Side-chain changes in a minibinder against an Amycolatopsis DUF3558 protein

The target, a DUF3558 domain-containing protein from Amycolatopsis: MNRRRILPMIATALCGALATTGCTTATAGTPGPASGLSPGTDVFAGMNACRVLDQLLTGQGFNPGENKSARNECTANKSRYGAYSLALDPVQGLAAFRENNPGAAQIRINDRPGLYIYDTGFQLCALAIEITEQSRVLVIASMINSPQDQTCHNAKSLAERLEPSLPTPP

The starting minibinder: NKRRKKMKRLRKALKKQLKKAKKAIKKKKKKAKKKGKKGKSEDEVDDLEDQIQFLQAHVEMLMNQGDEPDPENLLLLIARLAAV

Modelled complex:
């Protein structure tokens, strides 16, 4: 049989030894994925927006995300609360976002540059995170009966939780 | 070009209809609260509000992405919003 899982190894000798290394080793993270990105490559290859959005919203009572387009995009809603949209855009960066949204403000999502704008007409917040000069993530929060600050905070919070899983630029 | 301009006008019209629907829903909610209304009319208004929030997020995404919407779903939703 495949090695019996080595029961003695599981038996806890690990508890004492790991206490000192676990934290540090995790931090040493490492030869992180240097950029592997070539020009013309979809930086989001292997990523699906609905899968990502559903995972971010797991346990929060949202309906499953829906994609209503041919692009890598998703929208999910929760009854009596609001909706989030997520787009993984491999061909438009922050410059395109600013062009479509004059007056967008600068923001940082963890260590990544971003832009955001509040649409007073729809009372929603749109937020873009830079991946490369030509690629971005778009997060939209549309909340029922929430003020602007809370709505944009919701967009920012989702973006912050998403960000560690995003591609690293070269 | 012609298709991009057409989609832009459609999105703008949808935005306008969604704003009207939000106002109508607010008005209906006030009336129902004032009369102590119960029942399915209030649930229907709440369901429409949920659909409006979904559509607003979707339309905003389309406007930023340059995507084409699914026209059949949009037409059905516009018809439902107009009935409010």
């Amino acid at each position: 049989m495949n090695r019996r899982r080595i029961l003695p190894m599981i038996a806890t000798a690990l508890c004492g030894a790991l206490a000192t290394t676990g934290c540090t080793t995790a931090t040493a993270g490492t030869p992180g994925p240097a950029s592997g990105l070539s020009p013309g490559t979809d930086v989001f290859a292997g990523m699906n927006a609905c899968r990502v959005l559903d995972q971010l919203l797991t346990g929060q009572g949202f309906n499953p995300g829906e994609n209503k387009s041919a692009r890598n995009e998703c929208t999910a809603n929760k009854s009596r609360y609001g909706a989030y949209s997520l787009a993984l855009d491999p061909v438009q960066g922050l410059a395109a976002f600013r062009e479509n949204n004059p007056g967008a403000a600068q923001i940082r999502i963890n260590d990544r540059p971003g832009l955001y704008i509040y649409d007073t007409g729809f009372q929603l917040c749109a937020l873009a995170i830079e991946i490369t000069e030509q690629s971005r993530v778009l997060v939209i929060a549309s909340m029922i009966n929430s003020p602007q600050d809370q709505t944009c905070h919701n967009a920012k919070s989702l973006a912050e939780r998403l960000e560690p899983s995003l591609p690293t630029p070269p | 070009n012609k298709r991009r301009k057409k989609m832009k006008r459609l999105r703008k019209a949808l935005k306008k209809q969604l704003k009207k629907a939000k106002k109508a829903i607010k008005k209906k909610k006030k009336k129902a609260k004032k009369k102590g209304k119960k029942g399915k009319s209030e649930d229907e208004v709440d369901d429409l509000e949920d659909q409006i929030q979904f559509l607003q997020a979707h339309v905003e995404m389309l406007m930023n992405q340059g995507d084409e919407p699914d026209p059949e779903n949009l037409l059905l939703l516009i018809a439902r919003l107009a009935a409010v």

The site was a surface of strands bordered by loops. The binder's second helix lay across target Thr75, Ser85, Leu124, Ile140 and Ser142. At one end, its acidic residues faced target Arg80; at the other, the helix and the loop after it met target Arg71, Gln92 and Arg136. The binder's first helix rested against target Asp119, Phe122 and Gln123. All structures and effects on binding described here were computed, not measured. Each variant was made from the running best, initially the starting design, and compared with it.

1. N73Q was predicted to be neutral. Binder Asn73, in the third helix, had only grazed target Lys68, and the longer glutamine found no lasting partner. The position seemed to contribute little, and the starting design remained the running best.

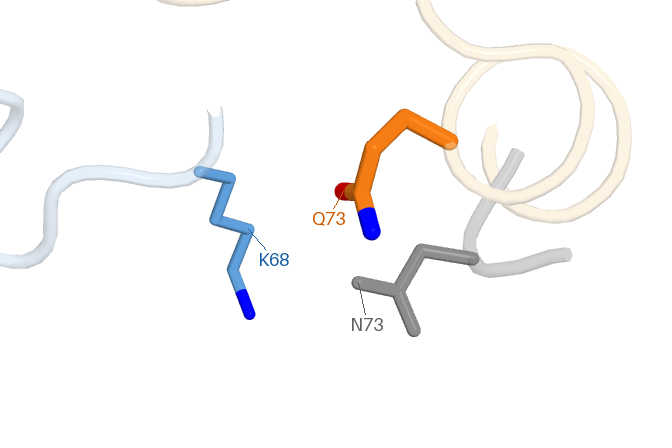
N73Q near target Lys68, with the old side chain in gray, the new one in orange and target residues in blue. Here and below, any dashes link polar atoms that lie close in one sampled model; the text goes by what most predictions agree on, which may be fewer bonds.

2. With H58M+Q65Y, the modelled interface deteriorated. In the second helix, binder Met58 packed against target Lys68 and Thr75, which histidine had scarcely reached. In the following loop, binder Gln65 had hydrogen-bonded to target Asp89 and Arg136, and through its backbone to Arg71 and Gln92. Tyrosine lay against target Arg71, Ala87 and Asp89 without those bonds. Packing may have been a poor substitute in such polar surroundings, although the two changes were not separated. Neither was kept.

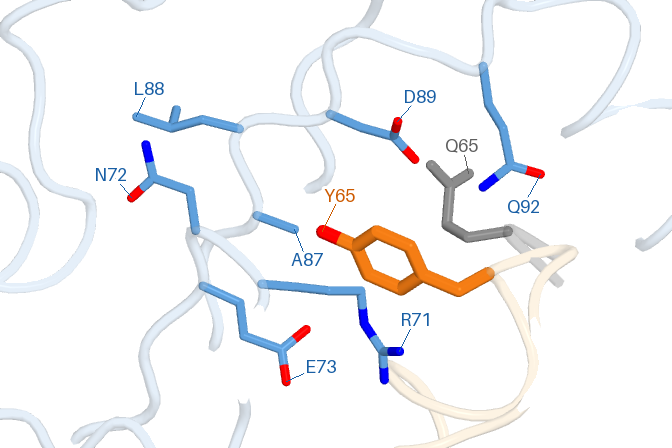
Q65Y among target Arg71, Ala87, Asp89 and Gln92, with the old binder laid onto the new pose.

3. Q65I+N73S was predicted to be deleterious and was discarded. Binder Ile65 packed on target Arg71 and Ala87 and kept the backbone bond to Gln92, but its hydrocarbon side chain could not bond to Asp89 or Arg136. The salt bridge from binder Asp67 to target Arg71 also disappeared. Binder Ser73 made no stable contact, so the loss of polar interactions around the loop was the likelier cause.

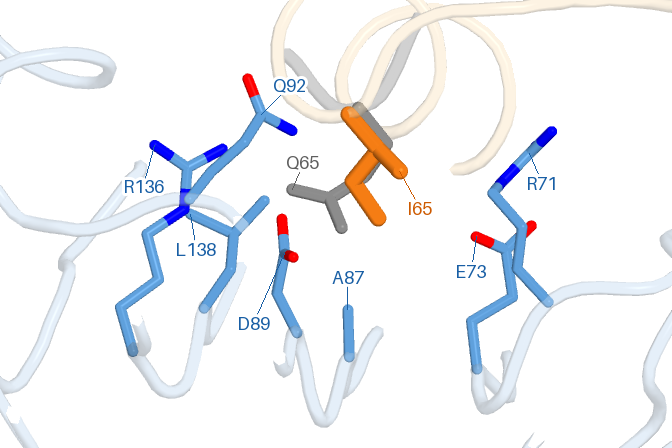
Q65I beside target Arg71, Ala87, Asp89, Gln92 and Arg136.

4. D46E left the modelled interface about as good as before. Early in the binder's second helix, aspartate and glutamate both packed against target Arg80 and formed a salt bridge with it. The flexible arginine apparently accommodated either length of acid. The running best retained Asp46.

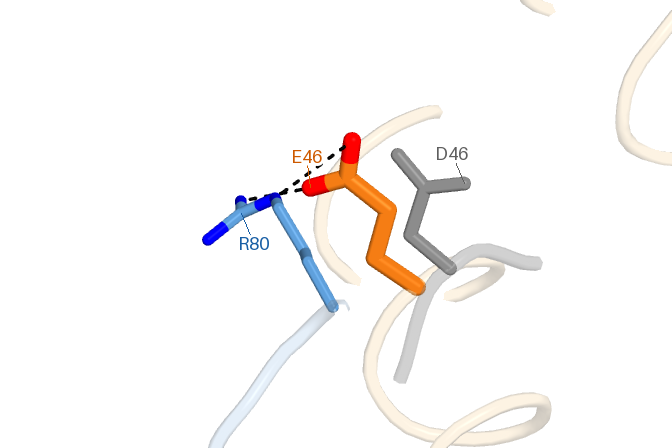
D46E opposite target Arg80.

5. For D50L, the prediction was deleterious. Binder Asp50, a turn further along, had packed against target Ser79 and Arg80, forming a salt bridge with the arginine and a hydrogen bond to its backbone. With leucine, no reliable pose emerged, so its contacts could not be described. This polar patch probably needed a hydrogen-bonding partner, and Asp50 stayed.

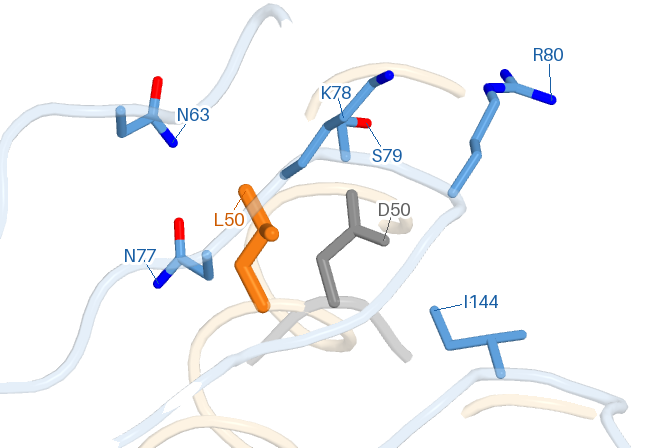
D50L near target Asn77, Ser79 and Arg80.

6. E60F+M61H improved the modelled interface and became the running best. Binder Glu60, in the second helix, had placed a negative charge near target Asp119 while lying on the hydrophobic Leu124 and Ile140. Phenylalanine removed that repulsion and spread across target Asp119, Phe122, Leu124, Ala126, Leu138 and Ile140. Binder His61 stayed against target Glu73 and Ala87, as methionine had, and added a hydrogen bond to Ser85. Both changes made chemical sense, but their shares of the gain were unknown. Meanwhile, binder Asp47 and Asp50 lost their salt bridges to target Arg80, and Asp50 bonded to target Asn77 instead.

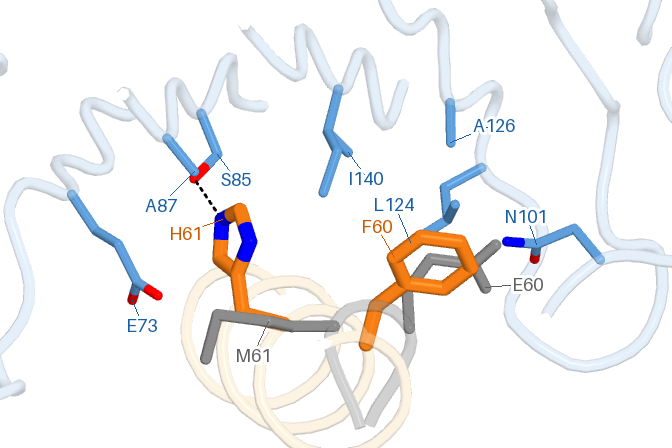
E60F+M61H among target Glu73, Ser85, Leu124, Ala126 and Ile140, with the old binder laid onto the new pose.

7. N64F+D67L was predicted to be strongly deleterious. At the end of the second helix, binder Asn64 had hydrogen-bonded to target Asn101, and through its backbone to Gln92 and Arg136. Phenylalanine lost these bonds and lay against target Asn101, Ile117 and Ala126. Binder Leu67 packed on target Arg71, with which Asp67 had had only marginal contact in the running best. The lost bonds pointed to position 64, without excluding a cost at 67. Both changes were dropped.

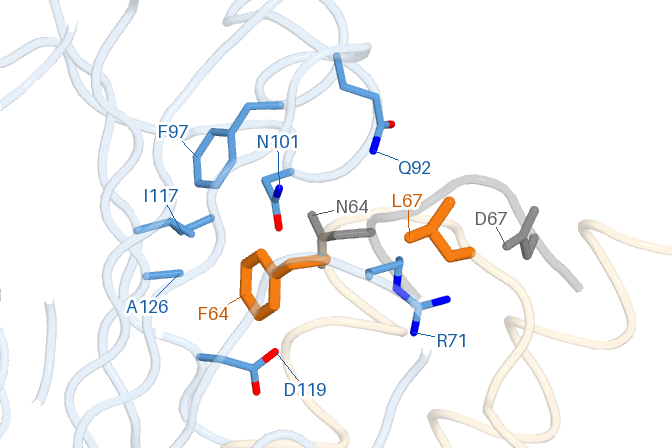
N64F+D67L with target Arg71, Gln92, Asn101, Ile117 and Ala126.

8. The modelled interface deteriorated with L48F+Q53I, which was not carried forward. Binder position 48, in the second helix, had no persistent target contact with either side chain. Binder Gln53 had hydrogen-bonded to target Ser142 and packed on Ile144, whereas isoleucine offered only packing, against Gly82, Ala83, Ser142 and Ile144. A polar tip may have suited this spot better, though Phe48 could also have affected the binder's own fold.

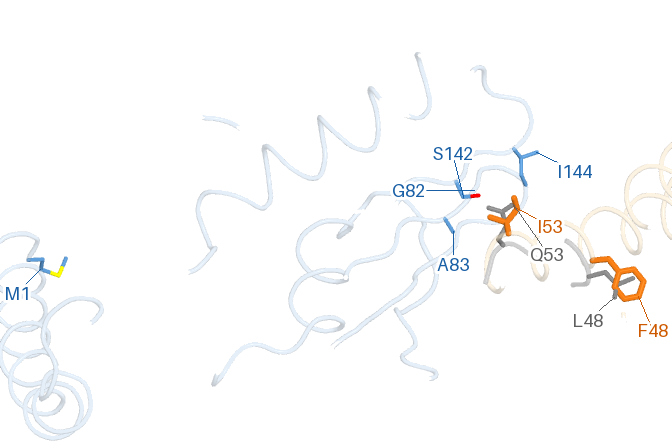
L48F+Q53I, with target Gly82, Ala83, Ser142 and Ile144.

9. V59G was predicted to be beneficial and joined the running best. Binder Val59, in the second helix, had packed on target Phe122, which glycine hardly touched. Binder Gln56 gained a bond to the backbone of target Gln123, while it and binder Gln53 lost their bonds to target Ser142. Glycine usually destabilizes a helix, and these contacts did not clearly explain the gain; removing the side chain may have let the helix settle differently.

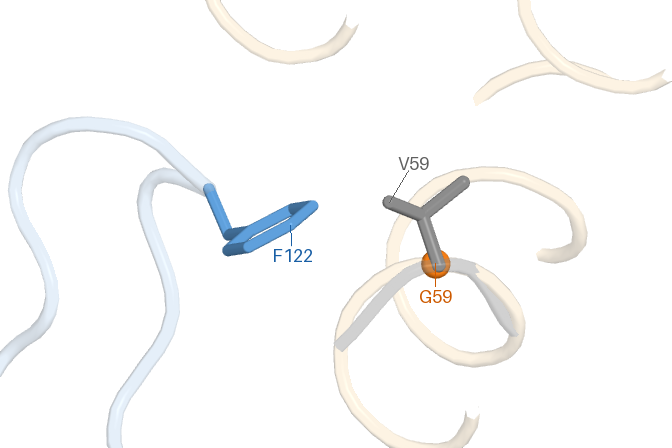
V59G next to target Phe122.

10. With A57I+M63F, the modelled interface improved, giving a new running best. Binder Ala57 had barely reached the strands beneath the second helix. Isoleucine packed against target Thr75, Ser85, Ile140 and Ser142, plausibly filling a gap. Binder Phe63 lay on target Phe122 as methionine had, now pairing one aromatic ring with another. Binder Gln53 and Gln56 also regained their bonds to target Ser142. Neither change was tested alone.

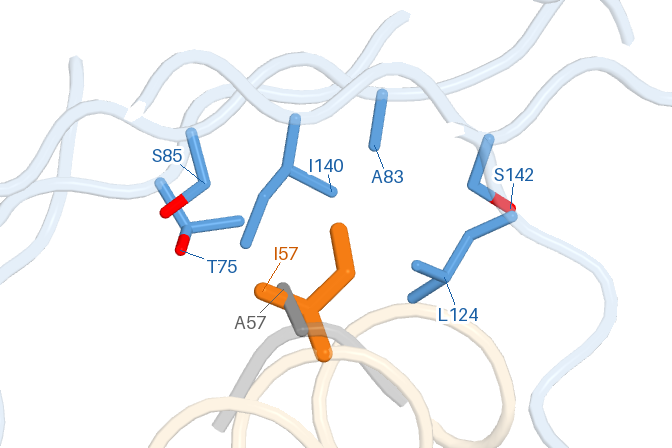
A57I against target Thr75, Ser85, Ile140 and Ser142.

11. R11Q+Q65N was neutral in the prediction, and the running best stood. Binder position 11, in the first helix, only skimmed target Phe122 before and after. By this stage, binder Gln65 packed on and hydrogen-bonded to target Arg71 alone. Asparagine kept the packing without the bond, suggesting that a shorter amide was tolerable here.

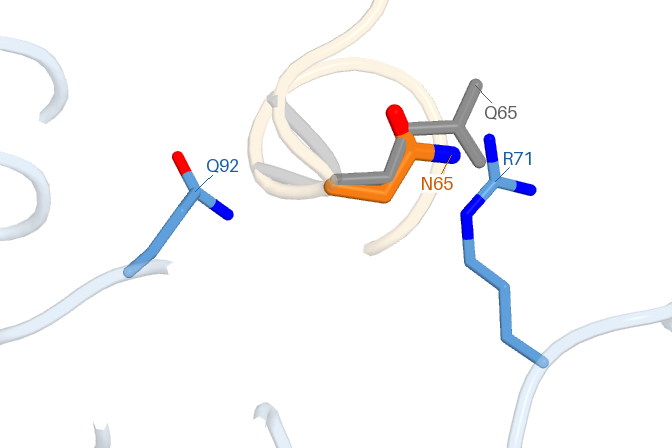
Q65N near target Arg71 and Gln92.

12. K15R made no clear difference to the modelled interface and was not adopted. In the binder's first helix, arginine reproduced the lysine's salt bridge to target Asp119 and its packing on Gly121 and Phe122. Binder Arg11 also gained a salt bridge to that aspartate, with no evident benefit. Either long, positive side chain appeared adequate.

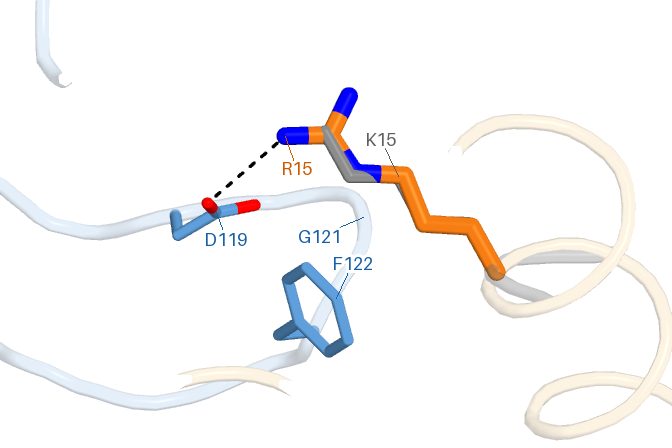
K15R beside target Asp119, Gly121 and Phe122.

13. Q53I+Q65N was predicted to be deleterious and was set aside. Binder Gln53 had bonded to both the side chain and backbone of target Ser142 while packing on Gly82, Ala83 and Ile144. Isoleucine retained only the Ile144 contact. Binder Asn65 preserved the glutamine's interactions with target Arg71, so position 53 was the more probable source of the loss, consistent with variant 8.

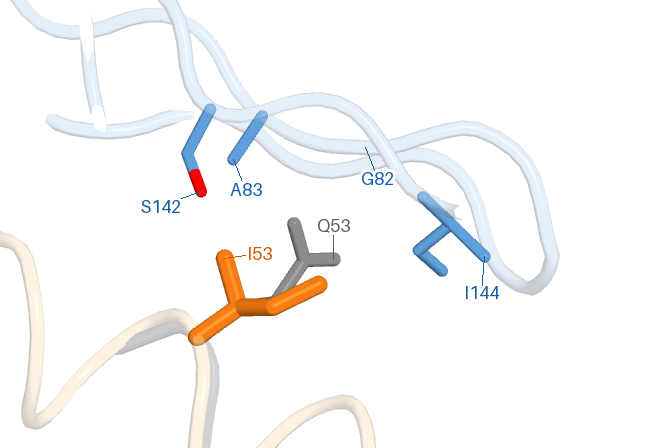
Q53I among target Gly82, Ala83, Ser142 and Ile144.

14. Q56L caused the modelled interface to deteriorate. From the middle of the second helix, binder Gln56 had hydrogen-bonded to target Ser142 and to the backbone of Phe122 and Gln123. Leucine merely packed on Phe122, and the salt bridge from binder Lys15 to target Asp119 was lost as well. The amide probably helped fasten this target loop against the binder, and Gln56 was retained.

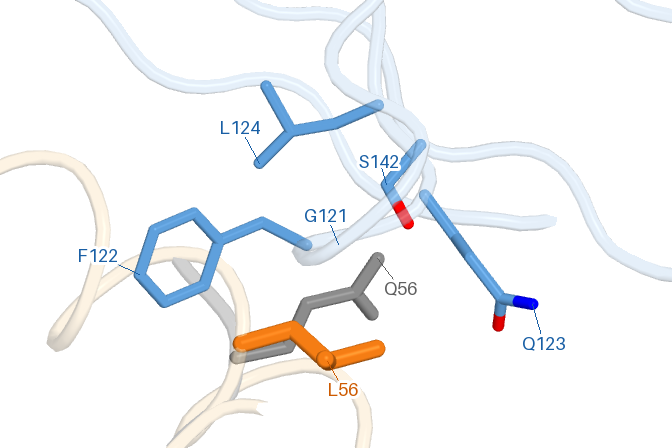
Q56L with target Phe122, Gln123 and Ser142.

15. E49Q+Q65N was predicted to be deleterious, leaving the running best unchanged. Binder Gln49, in the second helix, packed on target Ile144 just as glutamate had. Binder Asn65 still lay against target Arg71 but hydrogen-bonded to Glu73 instead, and binder Ile57 lost its packing on target Ser85. These small shifts offered no clear explanation. The lost charge at 49 may have mattered, since Asn65 had been tolerated in variant 11.

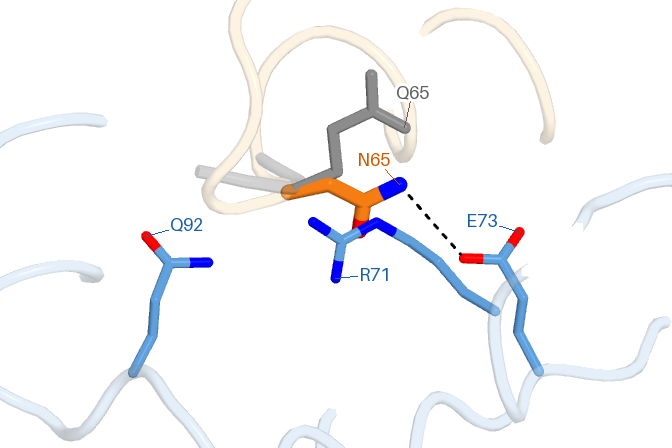
Q65N near target Arg71, Glu73 and Gln92.

16. With Q56R+N64Y, the modelled interface deteriorated sharply, and neither change was kept. Binder Arg56 still bonded to target Gln123 and the backbone of Phe122, but no longer to Ser142. Binder Tyr64 packed on target Asn100 and kept the backbone bond to Gln92, while losing the asparagine's bonds to Asn101 and Arg136. As in variant 7, a large ring seemed ill-suited to position 64, although the arginine may have shared the cost.

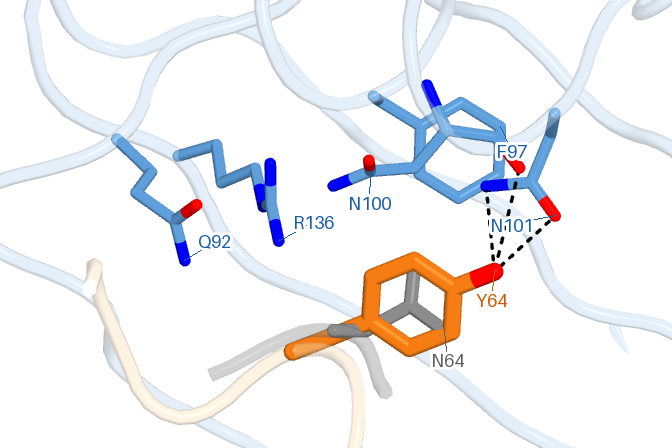
N64Y among target Gln92, Asn100, Asn101 and Arg136.

The best design overall was variant 10, which carried A57I+V59G+E60F+M61H+M63F. Its interface was modelled with confidence and predicted to be far better than that of the starting design.

Its sequence: NKRRKKMKRLRKALKKQLKKAKKAIKKKKKKAKKKGKKGKSEDEVDDLEDQIQFLQIHGFHLFNQGDEPDPENLLLLIARLAAV

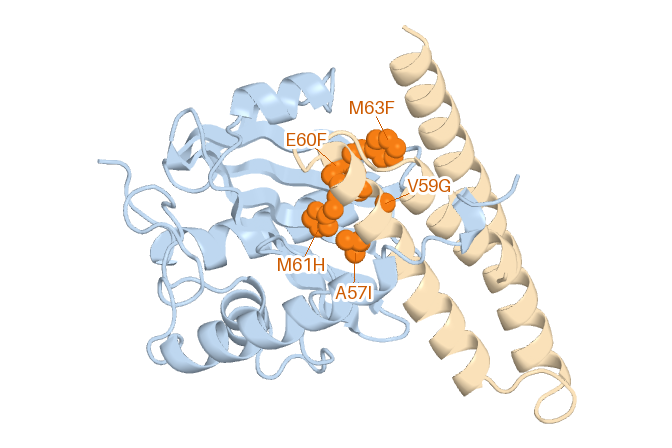
The final complex, with the target in pale blue, the binder in pale orange and the side chains that differ from the start as orange spheres.

For this target, the predictions favored a helix with a hydrophobic center and polar anchors around it. At the center were a branched side chain at binder position 57, over target Thr75 and Ile140, and an aromatic ring at 60, over Leu124 and Ala126. Beside them, binder His61 bonded to target Ser85, while binder Phe63 lay on target Phe122. These four residues arrived in pairs, so their individual value remained uncertain. Position 59 was predicted to do better with glycine than with valine.

Around that center, the predictions favored keeping binder Asp50 against target Asn77 and Ser79, glutamines at binder 53 and 56 near target Ser142, and binder Asn64 near target Asn101 and Arg136. They accepted either acid at binder 46 opposite target Arg80, lysine or arginine at binder 15 opposite target Asp119, and an amide at binder 65, with glutamine the safer choice. They argued against leucine at 50 or 56 and, on the evidence of paired changes, against an acid at 60, loss of the acid at 49, isoleucine at 53 and bulky hydrophobic or aromatic residues at 64 and 65.